Editing a minibinder against a bacterial nucleotidyltransferase

An arginine stands on one helix of the target, a nucleotidyltransferase from Pseudomonadota, with acidic side chains on the preceding turns and small hydrophobic ones on the neighboring helix. A 64-residue minibinder with two helices was edited against this protein.

Target sequence: MSATDKIKAAIWEADRHVETLAEALAEWDRSPATSWEVLEADRVRVRIVDQLLFRFIKLQDTVGERLIPATLSILREPFEEWPMRDRLNRLEKMGYLNVENWLDWREVRNRMAHEYPDQPEVRFAALMAAIDAARSLAAQYQDWLGRLGAAGLT

Starting binder sequence: MTKEEAIEEVIAYFLPEIRRAIREYEEAKKSPNFNSEEGRRELRRKIRTHLRLMLYAILVVLRR

A model of the two together, with the target as the first chain:
């Protein structure tokens, strides 16, 4: 698969996740729950949150596993033996992502996958932080696409 | 639960993670491959991440 084919495939997959994520974010924004208790009592909102978090995880995984290596490949960087931190640093230098933000989003993702706080106020605050992280990731992905387009690489 | 009690639970939730980051840094210093600049940067990142999440959670509690 050529570098052009790899970047197109990565973008196609990421687009599927970000489009659904954006729909979930828009639905959440139309009527956000104000507490965990309000959220839990409304099965529609619970489904919106589940979709939002799932797509946050999937978009992040697609960017990490596919878009990062595909972008380095089309930029002709010899990245294949680089540790992930070096890949991230190079892409930051080229303007495609912010390494500190990326690592923060990984931490939010990891906590969502492994933790369920006993207190509803903590759970709700953690959810709000995850939604904010999802917005930021989606925005950075769109900027990444724009930069690839401006560079004539898509 | 009062706002004060909720804030205390938020702090109790995140503080152990900050302590773990510090312990991980101190253990990493013992490795013959330890790079002090990289180690300090990683410790700073982890502390900043958890402090940012804790602050966000506290502000959500205060906003209700």
């Amino acid at each position: 698969m050529s570098a052009t084919d790899k970047i197109k495939a990565a973008i196609w997959e990421a687009d599927r996740h970000v489009e659904t994520l954006a729909e979930a974010l828009a639905e959440w924004d139309r009527s956000p729950a104000t507490s965990w208790e309000v959220l839990e009592a409304d099965r529609v909102r619970v489904r919106i949150v589940d979709q939002l978090l799932f797509r946050f995880i999937k978009l992040q995984d697609t960017v990490g596993e596919r878009l990062i290596p595909a972008t380095l490949s089309i930029l002709r960087e010899p990245f294949e033996e680089w540790p992930m931190r070096d890949r991230l640093n190079r892409l930051e230098k080229m303007g495609y992502l912010n390494v500190e933000n990326w690592l923060d989003w990984r931490e939010v993702r990891n906590r969502m996958a492994h933790e369920y706080p006993d207190q509803p106020e903590v759970r709700f605050a953690a959810l709000m932080a995850a939604i904010d992280a999802a917005r930021s990731l989606a925005a950075q992905y769109q900027d990444w696409l724009g930069r690839l387009g401006a560079a004539g690489l898509t | 639960m009062t706002k004060e009690e909720a804030i205390e639970e938020v702090i109790a939730y995140f503080l152990p993670e900050i302590r773990r980051a510090i312990r991980e840094y101190e253990e990493a210093k013992k490795s013959p491959n330890f790079n002090s600049e990289e180690g300090r940067r990683e410790l700073r990142r982890k502390i900043r991440t958890h402090l940012r999440l804790m602050l966000y959670a506290i502000l959500v509690v205060l906003r209700r």

All structures and changes in binding were computed, and none was checked by experiment. Each variant was made from, and compared with, the best design so far, called the template. The starting design had no reliably modelled position on the target.

F14G, in the binder's first helix, was predicted to impair binding. Neither version docked convincingly, so contacts could not explain the result, although glycine generally destabilizes helices.

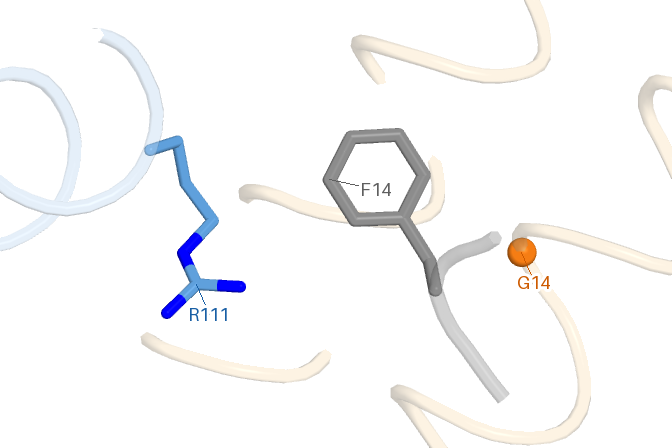
F14G near target R111, with the old side chain in gray, the new one in orange and target residues in blue. Throughout, dashed lines are the polar contacts of just the one model drawn; the text goes by what most predictions agree on, which may be fewer bonds.

R45F and A57V, both in the second helix, were together predicted to weaken binding. The binder still lacked a settled position, and the two edits could not be judged separately.

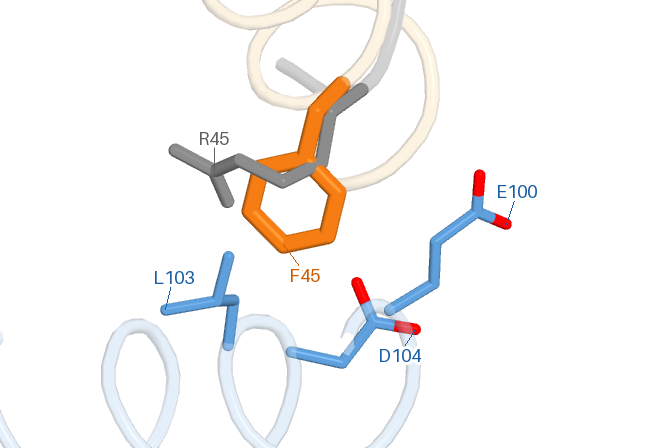
R45F with target E100, L103 and D104.

T49I, also in the second helix, was predicted to boost binding greatly. The binder now adopted a well-defined pose, with I49 packed against target E107. Replacing a hydroxyl with hydrocarbon probably suited the nonpolar stem of that glutamate. This variant became the template.

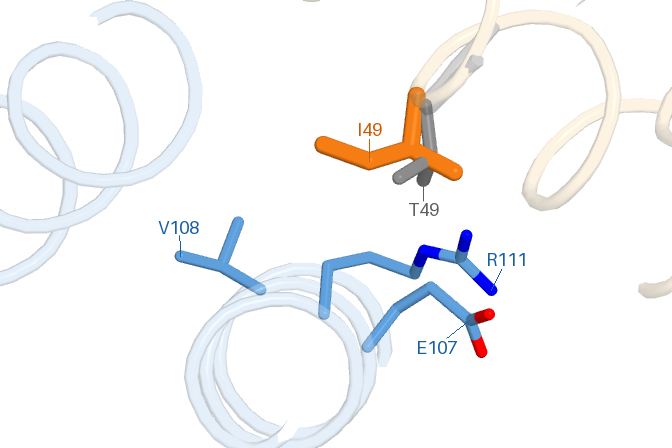
T49I with target E107, V108 and R111, the old binder overlaid on the new pose.

E9R, in the first helix, was predicted to leave binding about the same. The glutamate had no lasting contact and the arginine only grazed target D118 and Q119, so the edit was not kept.

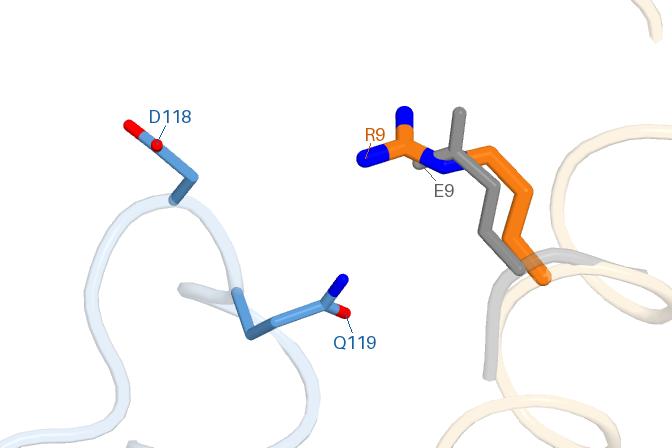
E9R with target D118 and Q119.

The pair R45K and V60L was predicted to diminish binding sharply. Binder R45 had formed a salt bridge with target E100 and packed on L103 and D104, while binder V60 had rested on target E121 and F124. The variant lost its defined pose; lysine's shorter reach, leucine's extra bulk or both may have been responsible.

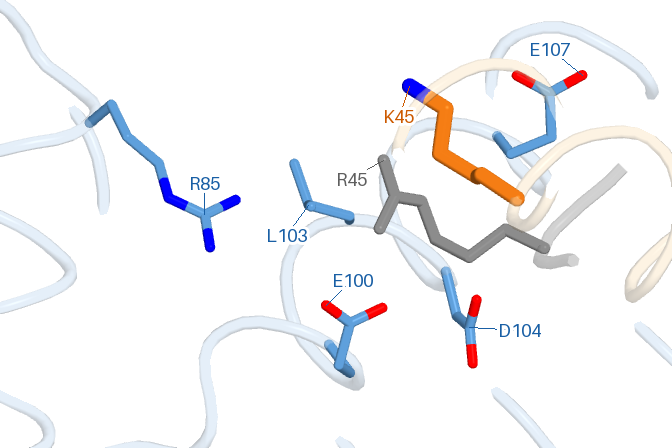
R45K with target R85, E100, L103, D104 and E107.

R41K with L53M, in the second helix, was predicted to strengthen binding. Binder R41 had sat near the like charge of target R85, whereas K41 packed on target E100. M53 kept the leucine's contacts with target R111, A125 and A126 and also reached Y116, though binder Y56 lost touch with target A129. Reduced repulsion or methionine's flexible reach could explain the gain. Both edits entered the template.

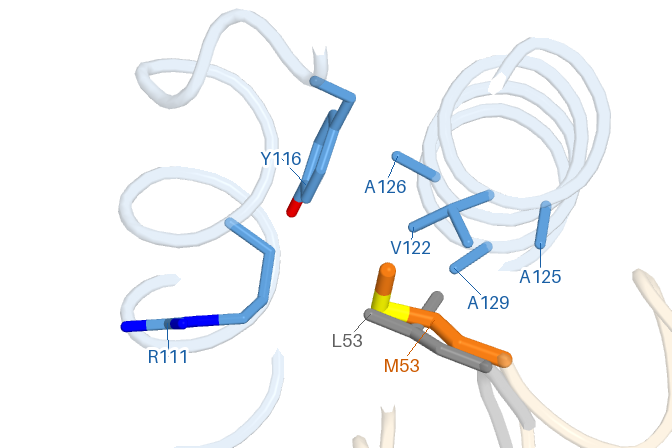
L53M with target R111, Y116, V122, A125, A126 and A129.

E38Y, in the second helix, was expected to hurt considerably. The glutamate had formed a salt bridge with target R85, and the tyrosine merely packed against it, suggesting that the negative charge mattered.

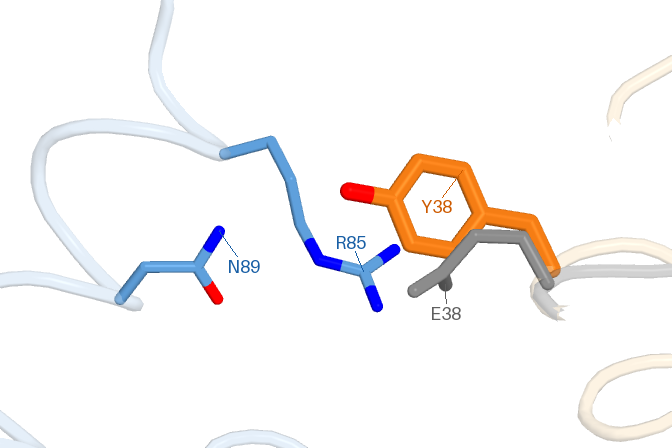
E38Y with target R85 and N89.

At the binder's C-terminal tip, R64H was predicted to impair binding severely. The arginine had both packed on target E121 and paired with its charge. Histidine, shorter and mostly neutral, probably could not do the same, and the pose became uncertain.

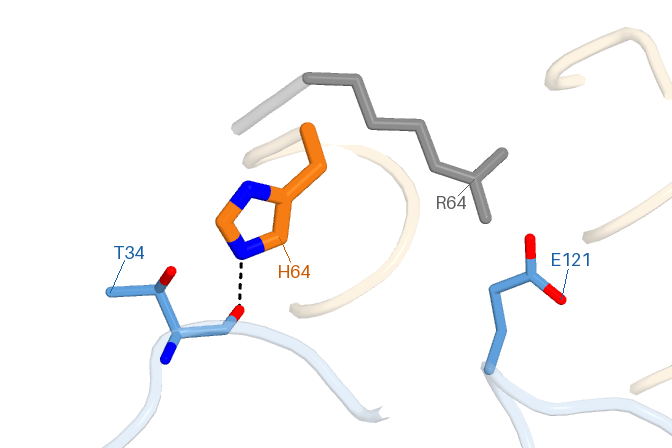
R64H with target T34 and E121.

H50S, in the second helix, was predicted to improve binding. The histidine had only brushed target R111, but the serine hydrogen-bonded to it. R111 also gained a salt bridge from binder E17 and a backbone hydrogen bond with binder K46, while binder R45 paired with target D104. The smaller side chain may have let R111 settle between the binder's helices. The template took on S50.

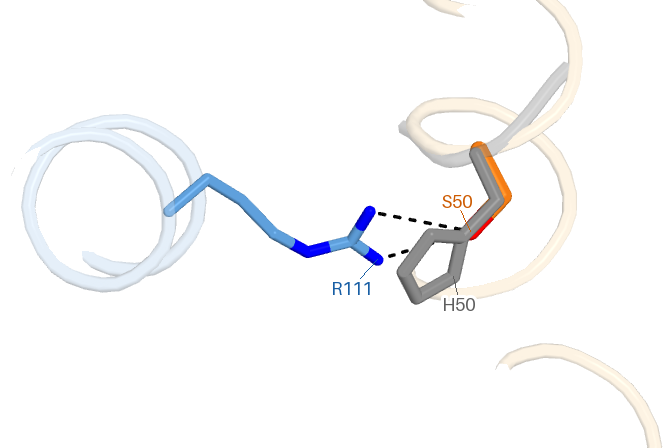
H50S with target R111.

R45Y was predicted to weaken binding. The arginine's salt bridges to target E100 and D104 gave way to packing on L103 and E107 and a hydrogen bond to R106. Binder E42 gained salt bridges to target R85 and R106, but binder K41 and K46 lost packing. The new contacts apparently did not make up for removing a positive charge from this acidic patch.

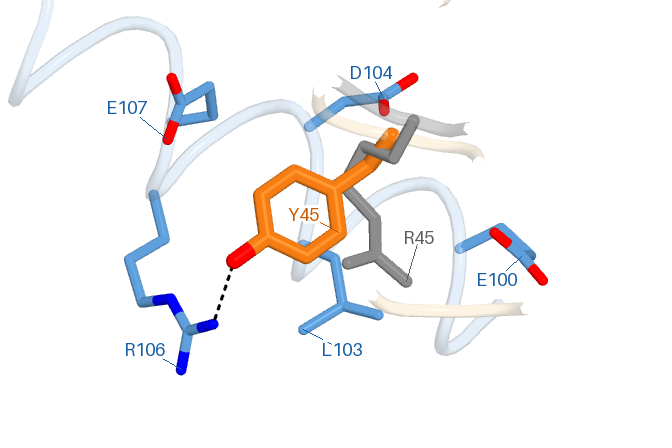
R45Y with target E100, L103, D104, R106 and E107.

Y13Q in the first helix and R48A in the second were together expected to hurt badly. Q13 kept the tyrosine's contacts with target Q119 and V122 but lost Y116, and A48 could not replace the arginine's salt bridge to target D104. Either loss could have dominated.

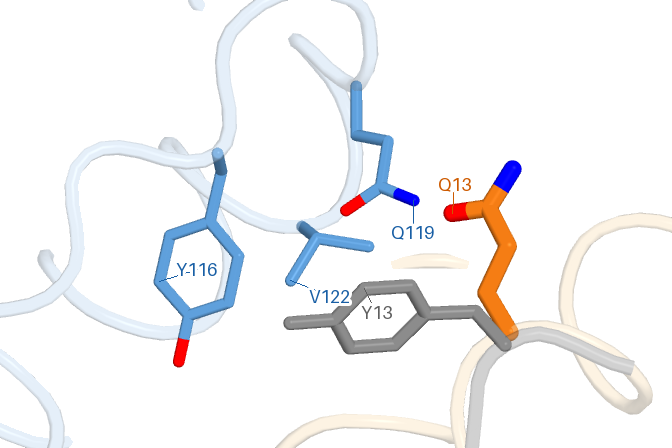
Y13Q with target Y116, Q119 and V122.

For I49Y, the prediction was greatly diminished binding. The isoleucine had by now fitted against target E107, V108 and R111, and the tyrosine kept only V108 and R111. Binder K46 also came away from E107, and binder R45 lost its salt bridge to target D104. The ring was probably too bulky for this spot.

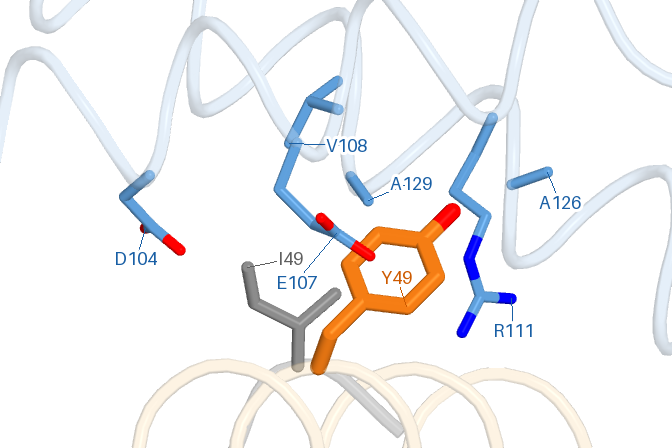
I49Y with target D104, E107, V108, R111, A126 and A129.

V10R, in the first helix, was predicted to impair binding markedly. The valine had made only glancing contact with target E121, yet the variant had no dependable pose. That contact explains little; a long, charged side chain may have disturbed the binder's own packing.

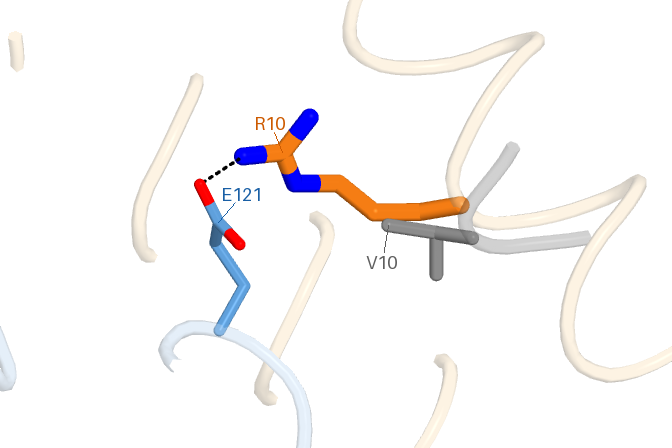
V10R with target E121.

L15T, further along that helix, was predicted to make little difference. Neither residue held a contact with the target. Binder K41 slipped off target E100 at no apparent cost, and the template stayed as it was.

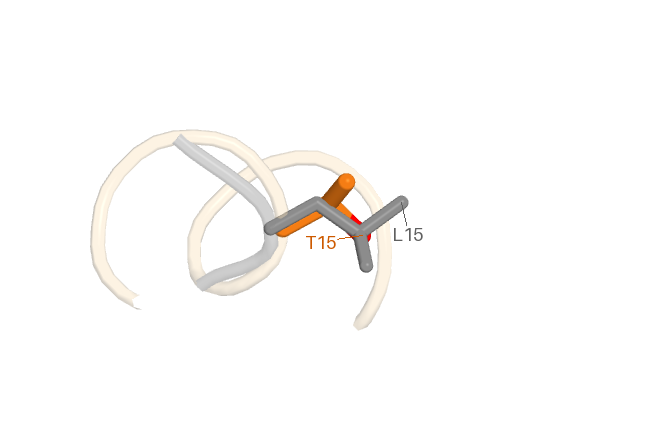
L15T, with no target residue near enough to show.

R20K, also in the first helix, was expected neither to help nor to hurt. Neither side chain engaged the target. Binder K41 again left target E100, and binder R63 lost its hydrogen bond to the backbone of target T34, suggesting that both contacts were dispensable. The edit was dropped.

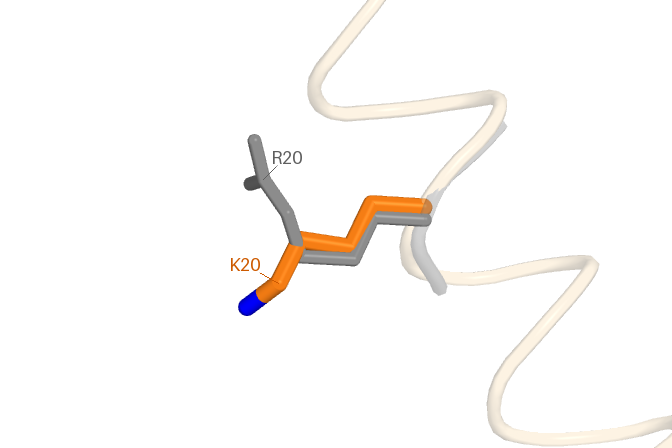
R20K, with no target residue in range.

Combining I49M with S50E was predicted to weaken binding substantially. M49 packed on target E107 and V108 but no longer on R111. E50 replaced the serine's hydrogen bond with a salt bridge to R111, while binder E17 lost its own, so the glutamates may have competed. Binder R45 and K46 also lost their respective salt bridge to target D104 and packing on E107. Neither edit could be blamed alone.

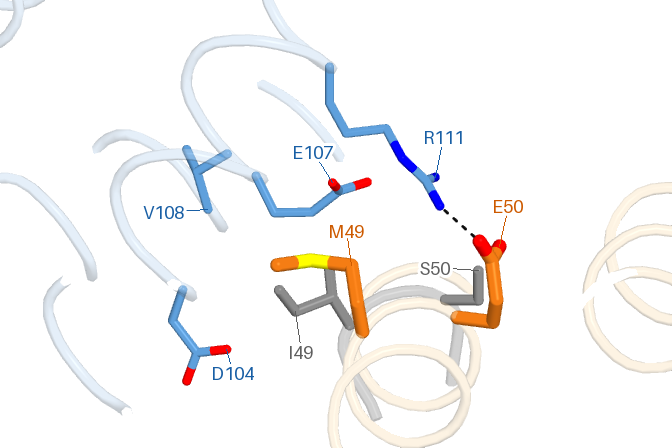
I49M and S50E with target D104, E107, V108 and R111.

Y13H with E38D was predicted to leave binding essentially unchanged. H13 preserved the packing on target Y116, Q119 and V122 and added a hydrogen bond to Q119. D38 kept the salt bridge to target R85 and avoided the like charge of target E100, though binder E42 now lay near target E107. A ring and an acid had each been conserved, which may explain the tolerance. Neither edit was kept.

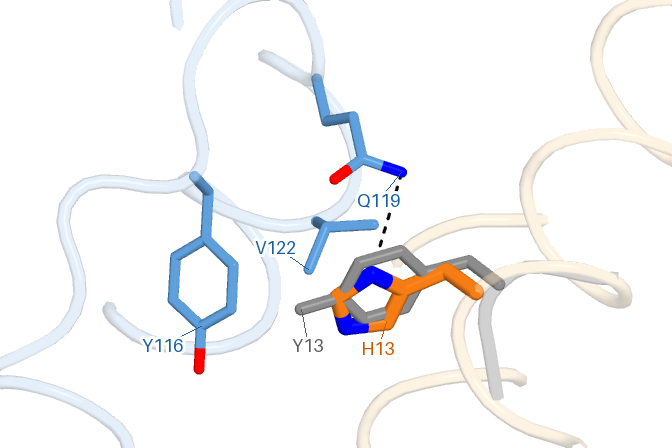
Y13H with target Y116, Q119 and V122.

F14Y was predicted to have little effect on binding. Both rings packed on target V122. Binder M53 and Y56 gained contact with target A129 while binder K41 lost target E100, and the template was retained.

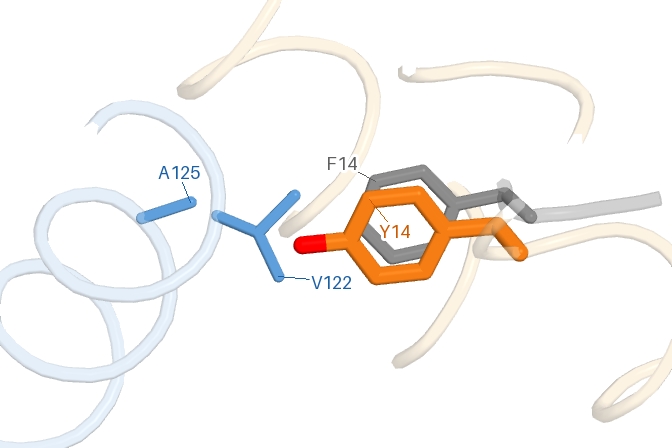
F14Y with target V122 and A125.

The best design overall carried R41K, T49I, H50S and L53M. It had a confidently modelled interface and was predicted to bind far better than the start.

Final binder sequence: MTKEEAIEEVIAYFLPEIRRAIREYEEAKKSPNFNSEEGRKELRRKIRISLRMMLYAILVVLRR

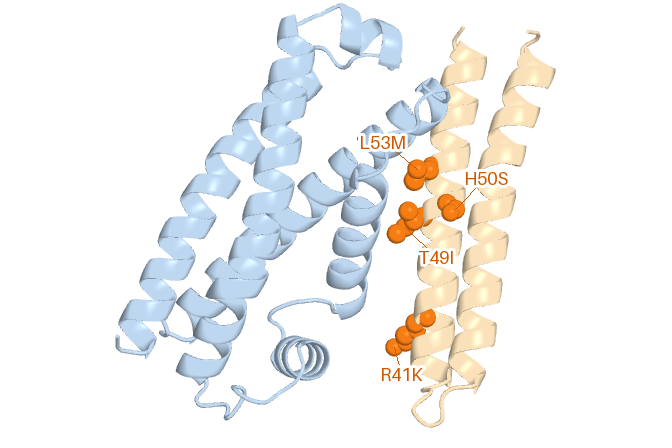
The final complex, with the target in pale blue, the binder in pale orange and side chains that differ from the start as orange spheres.

The predictions favor a close fit around target R111. At binder position 49 they favor isoleucine, against target E107, V108 and R111, over threonine or tyrosine. At 50 they favor a small hydrogen-bonding serine, which probably leaves room for binder E17 to pair with R111. Methionine at 53 and lysine at 41 were favored as a pair.

Around this center, the predictions favor complementary charges: binder R45 facing target E100 and D104, binder R64 facing target E121, and an acid at binder 38 facing target R85. Binder R48, which pairs with target D104, also looks worth keeping, though it was never changed alone. Rings at binder 13 and 14 appear to suit the surface around target V122, and binder Y56 and V60 extend the packing to target M128 and F124.

The predictions argue against trading those salt bridges for aromatic contacts, crowding position 49, or placing arginine at 10 or glycine at 14. The edits tried at binder positions 9, 15 and 20, which had little or no contact with the target, offered no predicted gain.